User: The target is a BON domain-containing protein from Pirellulales: MNPSMERTGTISSNRVAEAARARLRNHPHPPIQEISCECDTEGRLVLRGRLPSYYLKQLAQTAVARLPGVEQVLNETEVVRRTV

The starting nanobody is: DVQLVESGGGLVQPGGSLRLSCAASGRTSSIFAMGWFRQAPGKEREFVVAIFSNGDTDDAVSLEGRFTISRDNAKNTVYLQINSLRPEDTAVYYCASLTYNPGAVDPSKSFKEYWGQGTLVTVSS

Predicted complex (target, then binder):
């Protein structure tokens, strides 16, 4: 574990992740409010959680994609619906 | 900009059917998806069903297939067919669209959501 790298990158990544969490938490669609996210030191924001539709999966990504410091969004949310 | 106008709401009896319409105007060539949400009294707005520009549909599992979306591309209109109506389907039904944001650097990451005014469906005997 490199303390100096994590301290510098973590502070920057924490501010980006906190802004993203705020954007998600305040989203008009309630299922999006429950999506979690983490940001790495390269500005890659990972979204996780469950959503009832692909429509909402696209909106969740859009809600955070233009935030300052977000270089890429990795949308790992799972759409939970009846299959086949 | 996209404008959405719903119609077709009303009072229906349990077990009945209703067809809602949502007509889109404005920058309709930029629409990526159109769909329906609903909000019952005292409840949160919930996703019902959507149709994407490629024709794929997207529906909420909890509604058990009673809600079917279709599209008339010539009229820029989507329809919501609601069958086997139950009292718990009483809600304001909203049409929504995801439309490419014209200022976006990467269109795949930037949509704007537009909403209609809503149309009330009341299911009661």
């Amino acid at each position: 574990m490199n303390p100096s790298m994590e301290r510098t990158g973590t502070i920057s990544s924490n501010r980006v992740a906190e802004a993203a969490r705020a954007r998600l938490r305040n989203h008009p669609h309630p299922p999006i409010q429950e999506i979690s996210c983490e940001c790495d030191t390269e500005g890659r924001l990972v979204l996780r959680g469950r959503l009832p539709s692909y429509y909402l999966k696209q909106l969740a990504q859009t809600a955070v994609a233009r935030l300052p410091g977000v270089e890429q969004v990795l949308n790992e949310t799972e759409v939970v619906r009846r299959t086949v | 900009d996209v404008q959405l106008v719903e119609s077709g709401g009303g009072l229906v009896q349990p077990g009945g059917s209703l067809r809602l319409s949502c007509a889109a105007s404005g920058r309709t060539s930029s629409i990526f998806a159109m769909g329906w949400f609903r909000q019952a009294p005292g409840k949160e707005r919930e996703f019902v069903v959507a149709i994407f520009s490629n024709g794929d549909t997207d529906d909420a599992v909890s509604l058990e297939g009673r809600f079917t979306i279709s599209r008339d591309n010539a009229k820029n209109t989507v329809y919501l067919q609601i069958n086997s109506l139950r009292p718990e389907d009483t809600a304001v039904y909203y049409c929504a669209s995801l439309t490419y944001n014209p200022g976006a650097v990467d269109p795949s990451k930037s949509f704007k959501e537009y909403w209609g005014q809503g149309t009330l469906v009341t299911v009661s005997s």

Where do they meet?

Expert: Target Tyr55 lies among binder Ala33, Phe37, Phe47, Ala50, Phe52 and Leu98. Binder Asp58, in CDR2, hydrogen-bonds to the backbone of target Tyr54 and Tyr55, while Glu113, in CDR3, hydrogen-bonds to target His29 and Tyr55. Numbering is sequential along each chain, not by an antibody scheme. All structures and binding outcomes here are computed by a model, not measured.

User: What does changing binder aspartate 58 to asparagine do?

Expert: It is predicted to weaken binding greatly. Besides its backbone bonds, Asp58 rests against target Ser53 and Tyr54; with asparagine, the model cannot place the binder reliably. Target Tyr54 and Tyr55 begin a helix, where exposed backbone NH groups probably favor a negative carboxylate over a neutral amide.

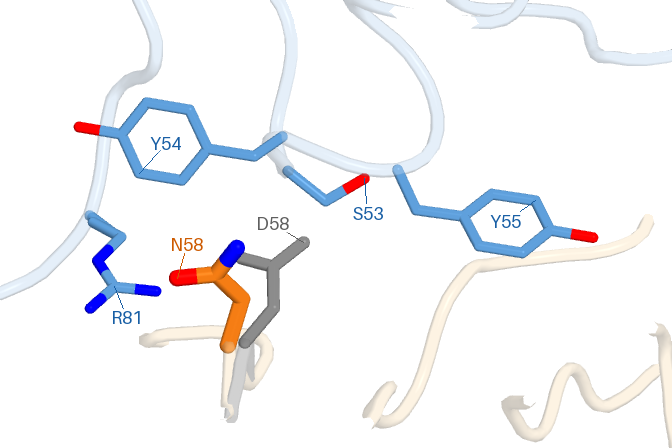
Aspartate 58 to asparagine, overlaid on the earlier pose, with the old side chain gray, the new one orange and target Ser53, Tyr54, Tyr55 and Arg81 blue. These views use one predicted model apiece and draw its polar contacts as dashes; the text follows the consensus of the predictions, so the two can differ.

User: And serine 108 to threonine, in CDR3?

Expert: Predicted binding is about the same. Either residue only grazes target Gln58, so the added methyl group apparently finds little to do. The starting design remains the baseline, the best so far, on which each round builds.

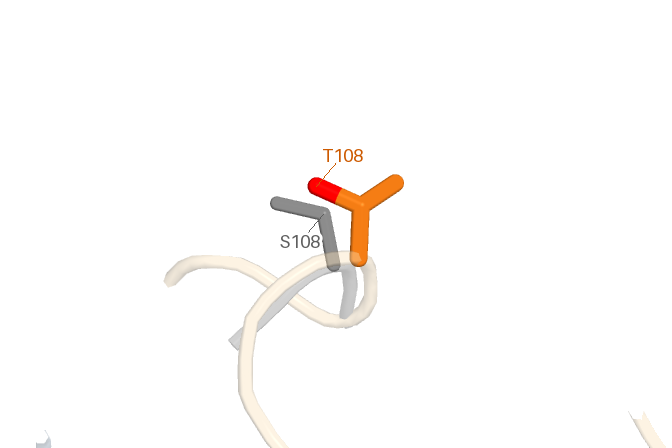
Serine 108 to threonine, with no target residue near enough to draw.

User: What about alanine 50 to isoleucine with aspartate 59 to glycine?

Expert: This CDR2 pair comes out far behind in the prediction. Ala50 sits against target Tyr55 and Asp59 brushes target Pro52 and Arg81, but the variant has no dependable pose. Isoleucine may crowd the tyrosine, or glycine may loosen the backbone; the round cannot separate these effects.

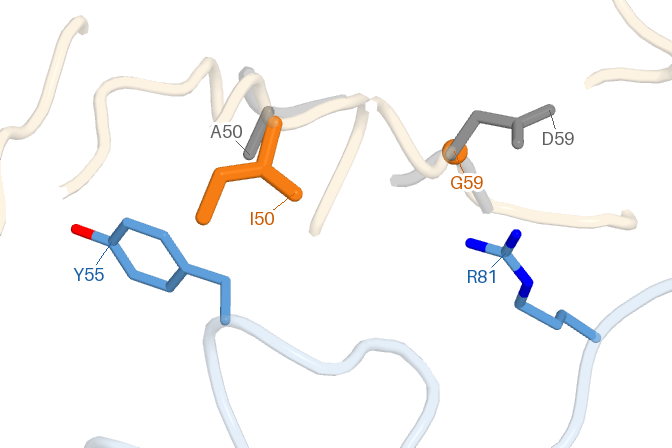
Alanine 50 to isoleucine and aspartate 59 to glycine, overlaid on the earlier pose beside target Tyr55 and Arg81.

User: How do valine 105 to glutamine and serine 110 to threonine fare?

Expert: The design is more likely to bind, by the model, and both CDR3 substitutions enter the baseline. Ser110 only skims target Thr62 and Arg66, whereas Thr110 packs against both, plausibly through its extra methyl group. Position 105 makes no lasting contact either way, so threonine is the likelier contributor, though it is not tested alone.

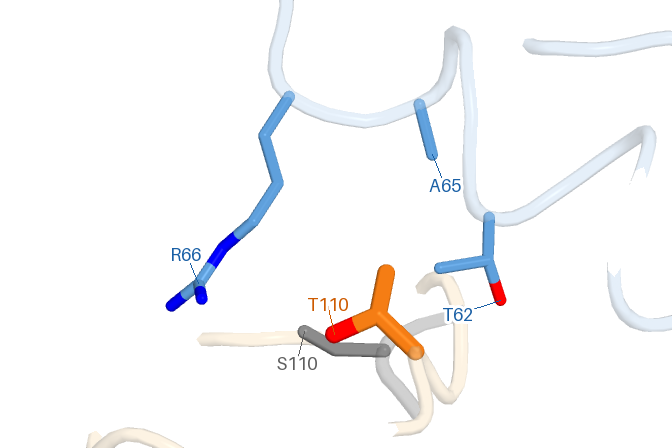
Serine 110 to threonine, with target Thr62, Ala65 and Arg66.

User: What follows from aspartate 58 to leucine, threonine 110 to aspartate and glutamate 113 to threonine?

Expert: A much poorer predicted binder, with no clear placement. Leucine cannot make Asp58's hydrogen bonds, aspartate alters the residue lying against target Thr62 and Arg66, and threonine is probably too short to reach target His29 and Tyr55 as Glu113 does. Any of these could matter.

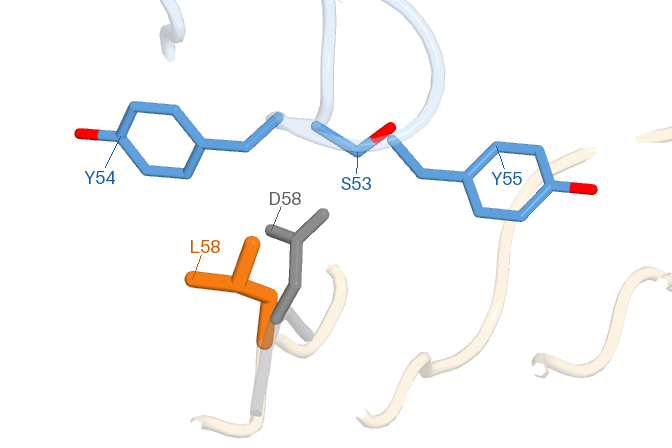
Aspartate 58 to leucine, overlaid on the earlier pose beside target Ser53, Tyr54 and Tyr55.

User: And aspartate 58 to asparagine with aspartate 106 to asparagine?

Expert: By the model, this is far less likely to bind, and its pose is uncertain. In the baseline, CDR3's Asp106 forms a salt bridge with target Arg66, which a neutral amide cannot keep. Asn58 is already a large setback alone, so the cost of losing that bridge is unknown.

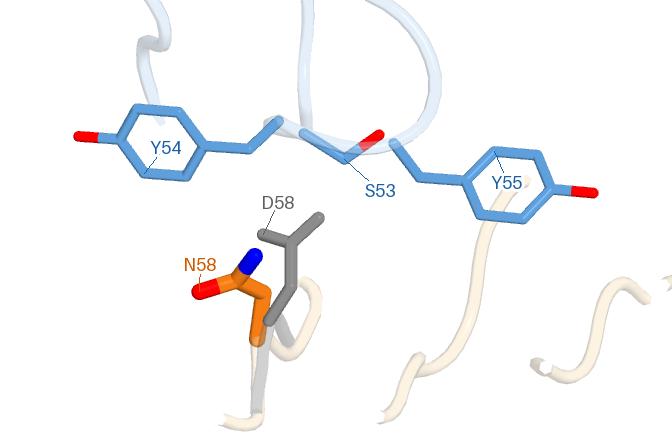
Aspartate 58 to asparagine, overlaid on the earlier pose near target Ser53, Tyr54 and Tyr55.

User: What of aspartate 58 to glutamate, leucine 98 to valine and serine 108 to asparagine?

Expert: Together they fall far behind in the prediction, leaving no trustworthy structure. Beforehand, Asp58 holds the start of the target helix, CDR3's Leu98 lies against target Tyr55 and Leu59, and Ser108 grazes target Gln61 and Ala65. The shorter valine might leave a hydrophobic gap, but this round cannot single out a cause.

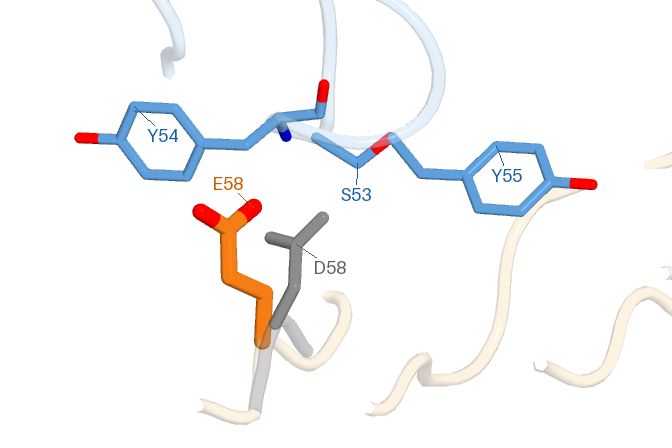
Aspartate 58 to glutamate, overlaid on the earlier pose beside target Ser53, Tyr54 and Tyr55.

User: And aspartate 58 to glutamate by itself?

Expert: That is predicted to strengthen binding, and it joins the baseline. Glu58 keeps the packing against target Ser53 and Tyr54 and both backbone hydrogen bonds, while binder Thr110 loses its packing on target Arg66. The contacts do not explain the gain, though a longer side chain may position the same charge more comfortably. The previous setback therefore seems to involve Val98, Asn108 or the combination.

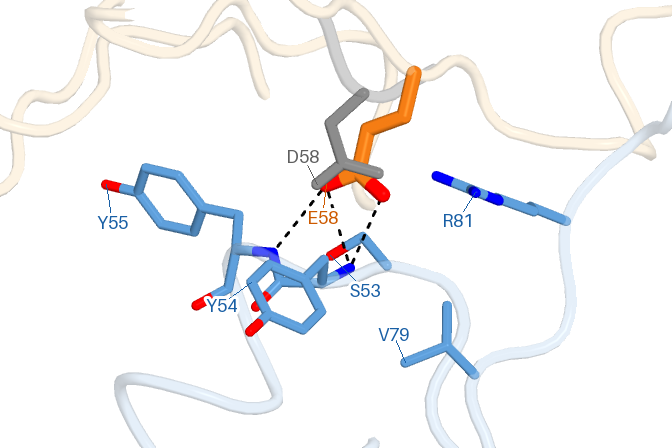
Aspartate 58 to glutamate, with target Ser53, Tyr54, Tyr55, Val79 and Arg81.

User: What happens with tyrosine 100 to proline, glycine 103 to leucine and serine 108 to threonine?

Expert: They give a better predicted binder, and all three CDR3 substitutions are kept. Where Ser108 only brushes target Gln61 and Ala65, Thr108 settles against both and target Val73. Leu103 gains a faint contact with target Arg66, and position 100 has no stable contact before or after. Since threonine alone makes little difference in the starting design, the other changes so far may shape the loop so that it can pack.

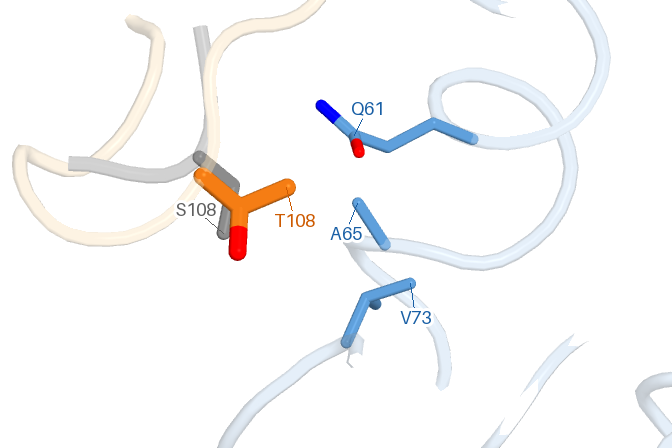
Serine 108 to threonine, with target Gln61, Ala65 and Val73.

User: How about alanine 104 to glycine and glutamine 105 to serine?

Expert: The pair comes out ahead in the prediction and is carried forward. Neither CDR3 position holds a steady target contact, before or after. Elsewhere, binder Thr108 gains a hydrogen bond to the backbone of target Val73, while binder Asp59 loses a salt bridge to target Arg82 and binder Val61 leaves target Val80. Smaller residues may let the loop settle differently, an indirect explanation at best.

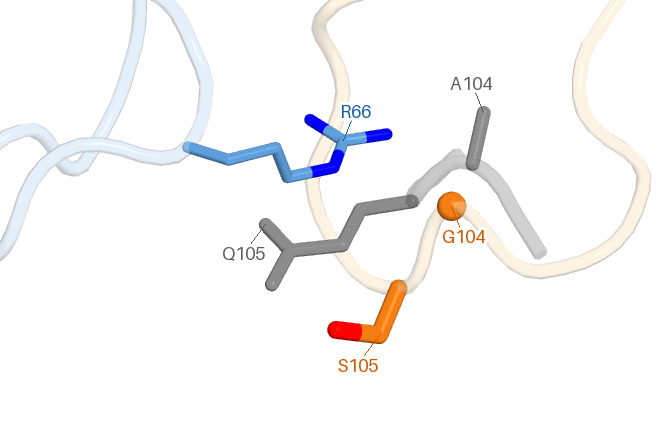
Alanine 104 to glycine and glutamine 105 to serine, with target Arg66.

User: What does phenylalanine 111 to glutamate do?

Expert: It is predicted to weaken binding sharply. Phe111, in CDR3, leans on target Gln58, and its backbone hydrogen-bonds to target Thr62. Glutamate touches and bonds to Thr62 but gives up Gln58. Binder Thr108 also trades its packing on target Gln61 and Ala65 and its Val73 bond for a bond to target Arg23. The ring may thus help position the whole loop.

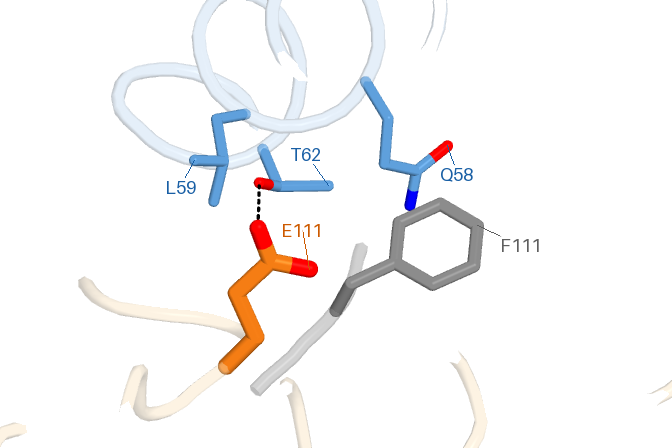
Phenylalanine 111 to glutamate, with target Gln58, Leu59 and Thr62.

User: And threonine 110 to alanine with phenylalanine 111 to tyrosine?

Expert: This is a poorer predicted binder. Tyr111 preserves phenylalanine's contacts. Baseline Thr110, however, packs against target Thr62 and Arg66 and hydrogen-bonds to the arginine, whereas alanine merely skims Thr62. Binder Thr108 also slips off target Ala65. That suggests the missing threonine matters, without clearing the tyrosine.

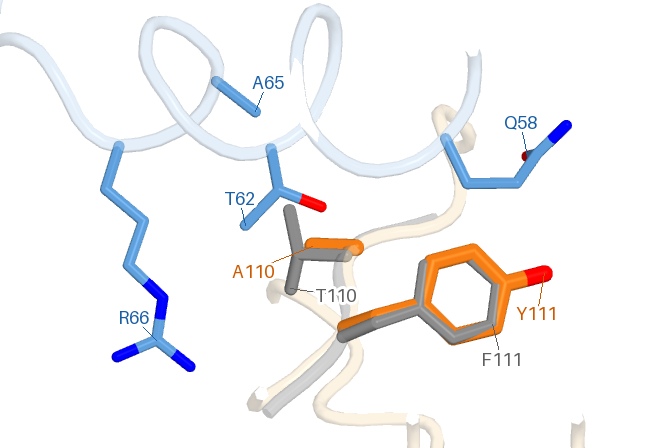
Phenylalanine 111 to tyrosine and threonine 110 to alanine, with target Gln58, Thr62, Ala65 and Arg66.

User: What about glycine 35 to tyrosine, in CDR1?

Expert: The model makes it far less likely to bind and finds no convincing pose. Gly35 lies just within reach of target Tyr55, so a large ring here probably takes space that the target's tyrosine needs.

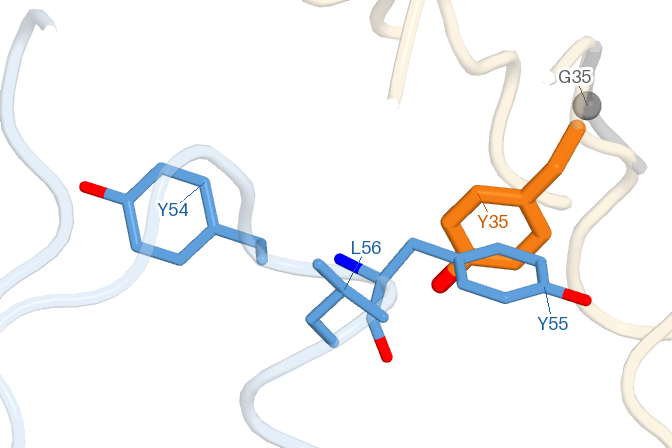
Glycine 35 to tyrosine, overlaid on the earlier pose beside target Tyr54, Tyr55 and Leu56.

User: How do phenylalanine 52 to tyrosine, glutamate 58 to aspartate and leucine 98 to isoleucine fare?

Expert: They land far behind in the prediction, without a reliable placement. In the baseline, CDR2's Phe52 meets target Tyr54 and Tyr55, and Leu98 meets target Tyr55, Gln58 and Leu59. Aspartate makes Glu58's backbone bonds in earlier designs, so the added hydroxyl or shifted branching may be disturbing the fit around Tyr55. Neither is isolated.

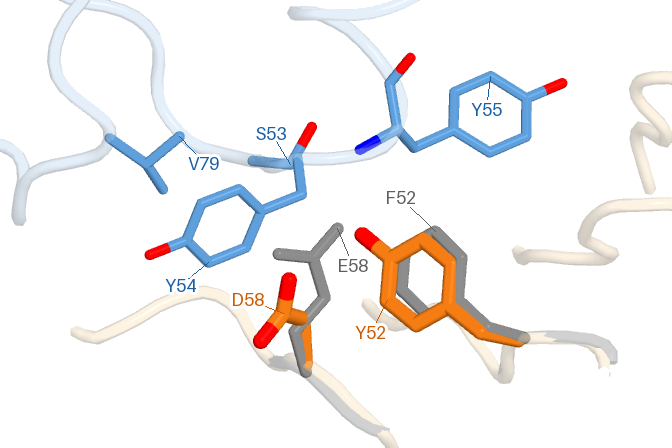
Glutamate 58 to aspartate and phenylalanine 52 to tyrosine, overlaid on the earlier pose beside target Ser53, Tyr54, Tyr55 and Val79.

User: And phenylalanine 52 to tryptophan with glycine 104 to isoleucine?

Expert: Binding is predicted to weaken greatly. Trp52 still touches target Tyr54 and Tyr55, and Ile104 gains contact with target Arg66, but binder Thr108 loses target Ala65 and Val73, backbone bond included. Either bulkier residue might displace CDR3, so a new contact need not mean a better design.

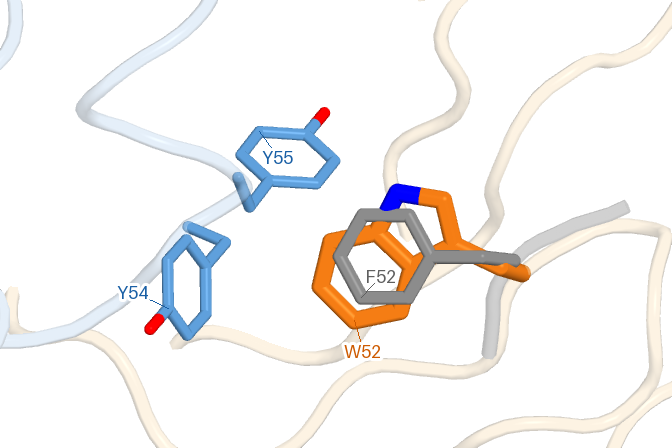
Phenylalanine 52 to tryptophan, with target Tyr54 and Tyr55.

User: What comes of glutamate 113 to valine?

Expert: It yields a far poorer predicted binder, with no settled pose. Glu113 hydrogen-bonds to target His29 and Tyr55 and lies against both and target Leu59. Short, nonpolar valine offers neither that reach nor those bonds, which likely explains the loss.

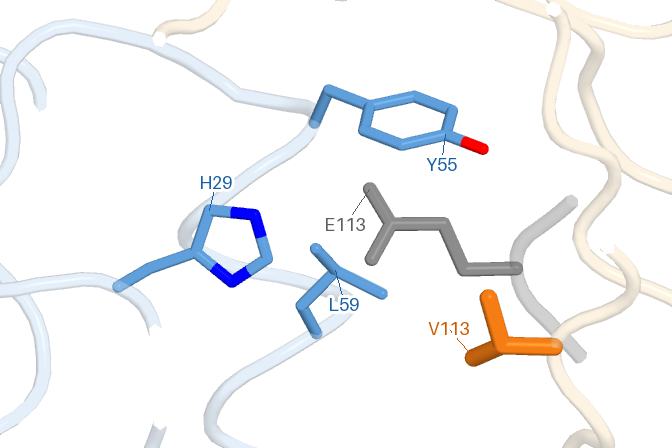
Glutamate 113 to valine, with target His29, Tyr55 and Leu59.

User: What about glutamate 58 to methionine, phenylalanine 111 to asparagine and glutamate 113 to tyrosine?

Expert: The variant is much less likely to bind, by the model, and cannot be placed with confidence. It removes both carboxylates that bond around target Tyr55, along with the ring against target Gln58. Each loss is plausibly harmful, but their shares are unknown.

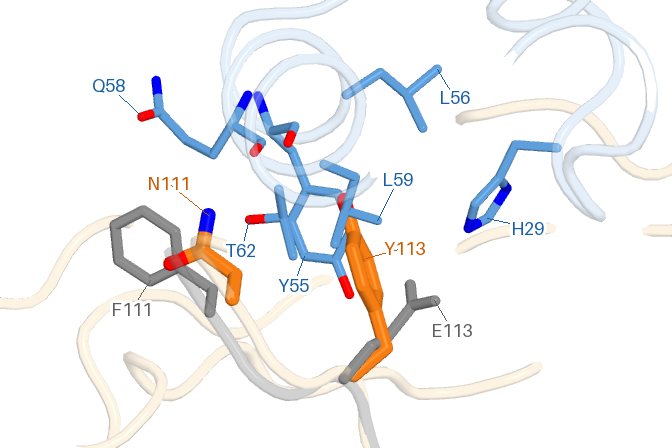
Glutamate 113 to tyrosine and phenylalanine 111 to asparagine, overlaid on the earlier pose near target His29, Tyr55, Gln58 and Thr62.

User: And alanine 50 to methionine, aspartate 106 to isoleucine and threonine 108 to isoleucine?

Expert: These come out far behind in the prediction, with the pose unresolved. Methionine may crowd target Tyr55 where alanine fits, Ile106 cannot form the salt bridge to target Arg66, and Ile108 lacks the hydroxyl that bonds to target Val73. No single substitution can be blamed.

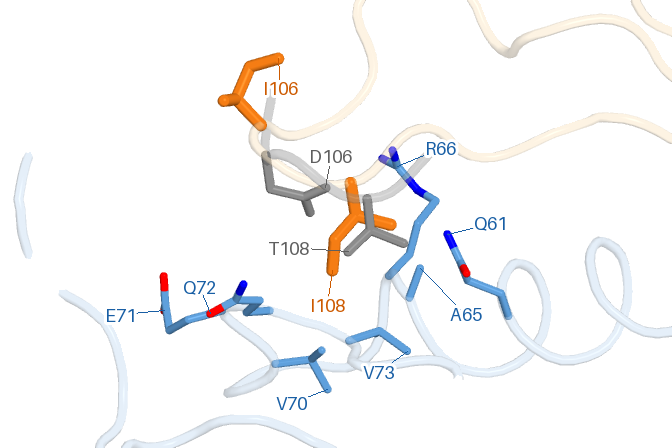
Threonine 108 to isoleucine and aspartate 106 to isoleucine, with target residues including Gln61, Ala65, Arg66 and Val73.

User: Which design is best overall, and what does this target want?

Expert: The best, a far better predicted binder than the start, is: DVQLVESGGGLVQPGGSLRLSCAASGRTSSIFAMGWFRQAPGKEREFVVAIFSNGDTEDAVSLEGRFTISRDNAKNTVYLQINSLRPEDTAVYYCASLTPNPLGSDPTKTFKEYWGQGTLVTVSS

It carries Glu58, Pro100, Leu103, Gly104, Ser105, Thr108 and Thr110.

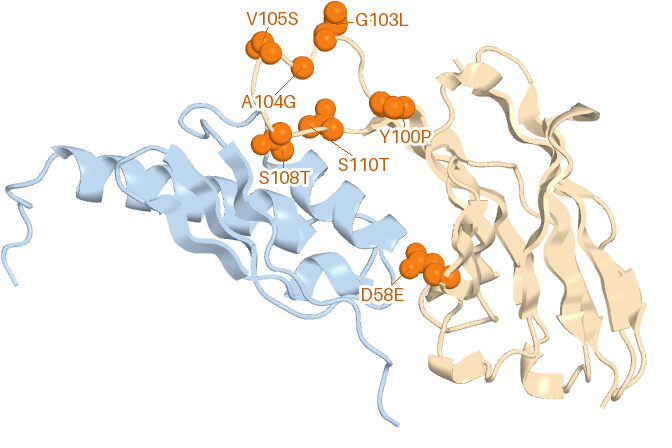
The final complex, with the target pale blue, the binder pale orange and side chains that differ from the start as orange spheres.

The predictions favor a close-fitting pocket for target Tyr55: small residues at binder positions 35 and 50, with hydrophobic walls from Phe37, Phe52 and Leu98. They favor an acid at binder position 58, preferably glutamate, facing the start of the target helix, and Glu113 bonding to target His29 and Tyr55.

Along CDR3, they favor Phe111 against target Gln58, Asp106 paired with target Arg66, and threonines at 108 and 110 that both pack and hydrogen-bond, although support for those last three comes from combined substitutions. They argue against neutralizing position 58, putting valine at 113 or glutamate at 111, adding bulk around target Tyr55, and changes that pull binder Thr108 away from target Ala65 and Val73.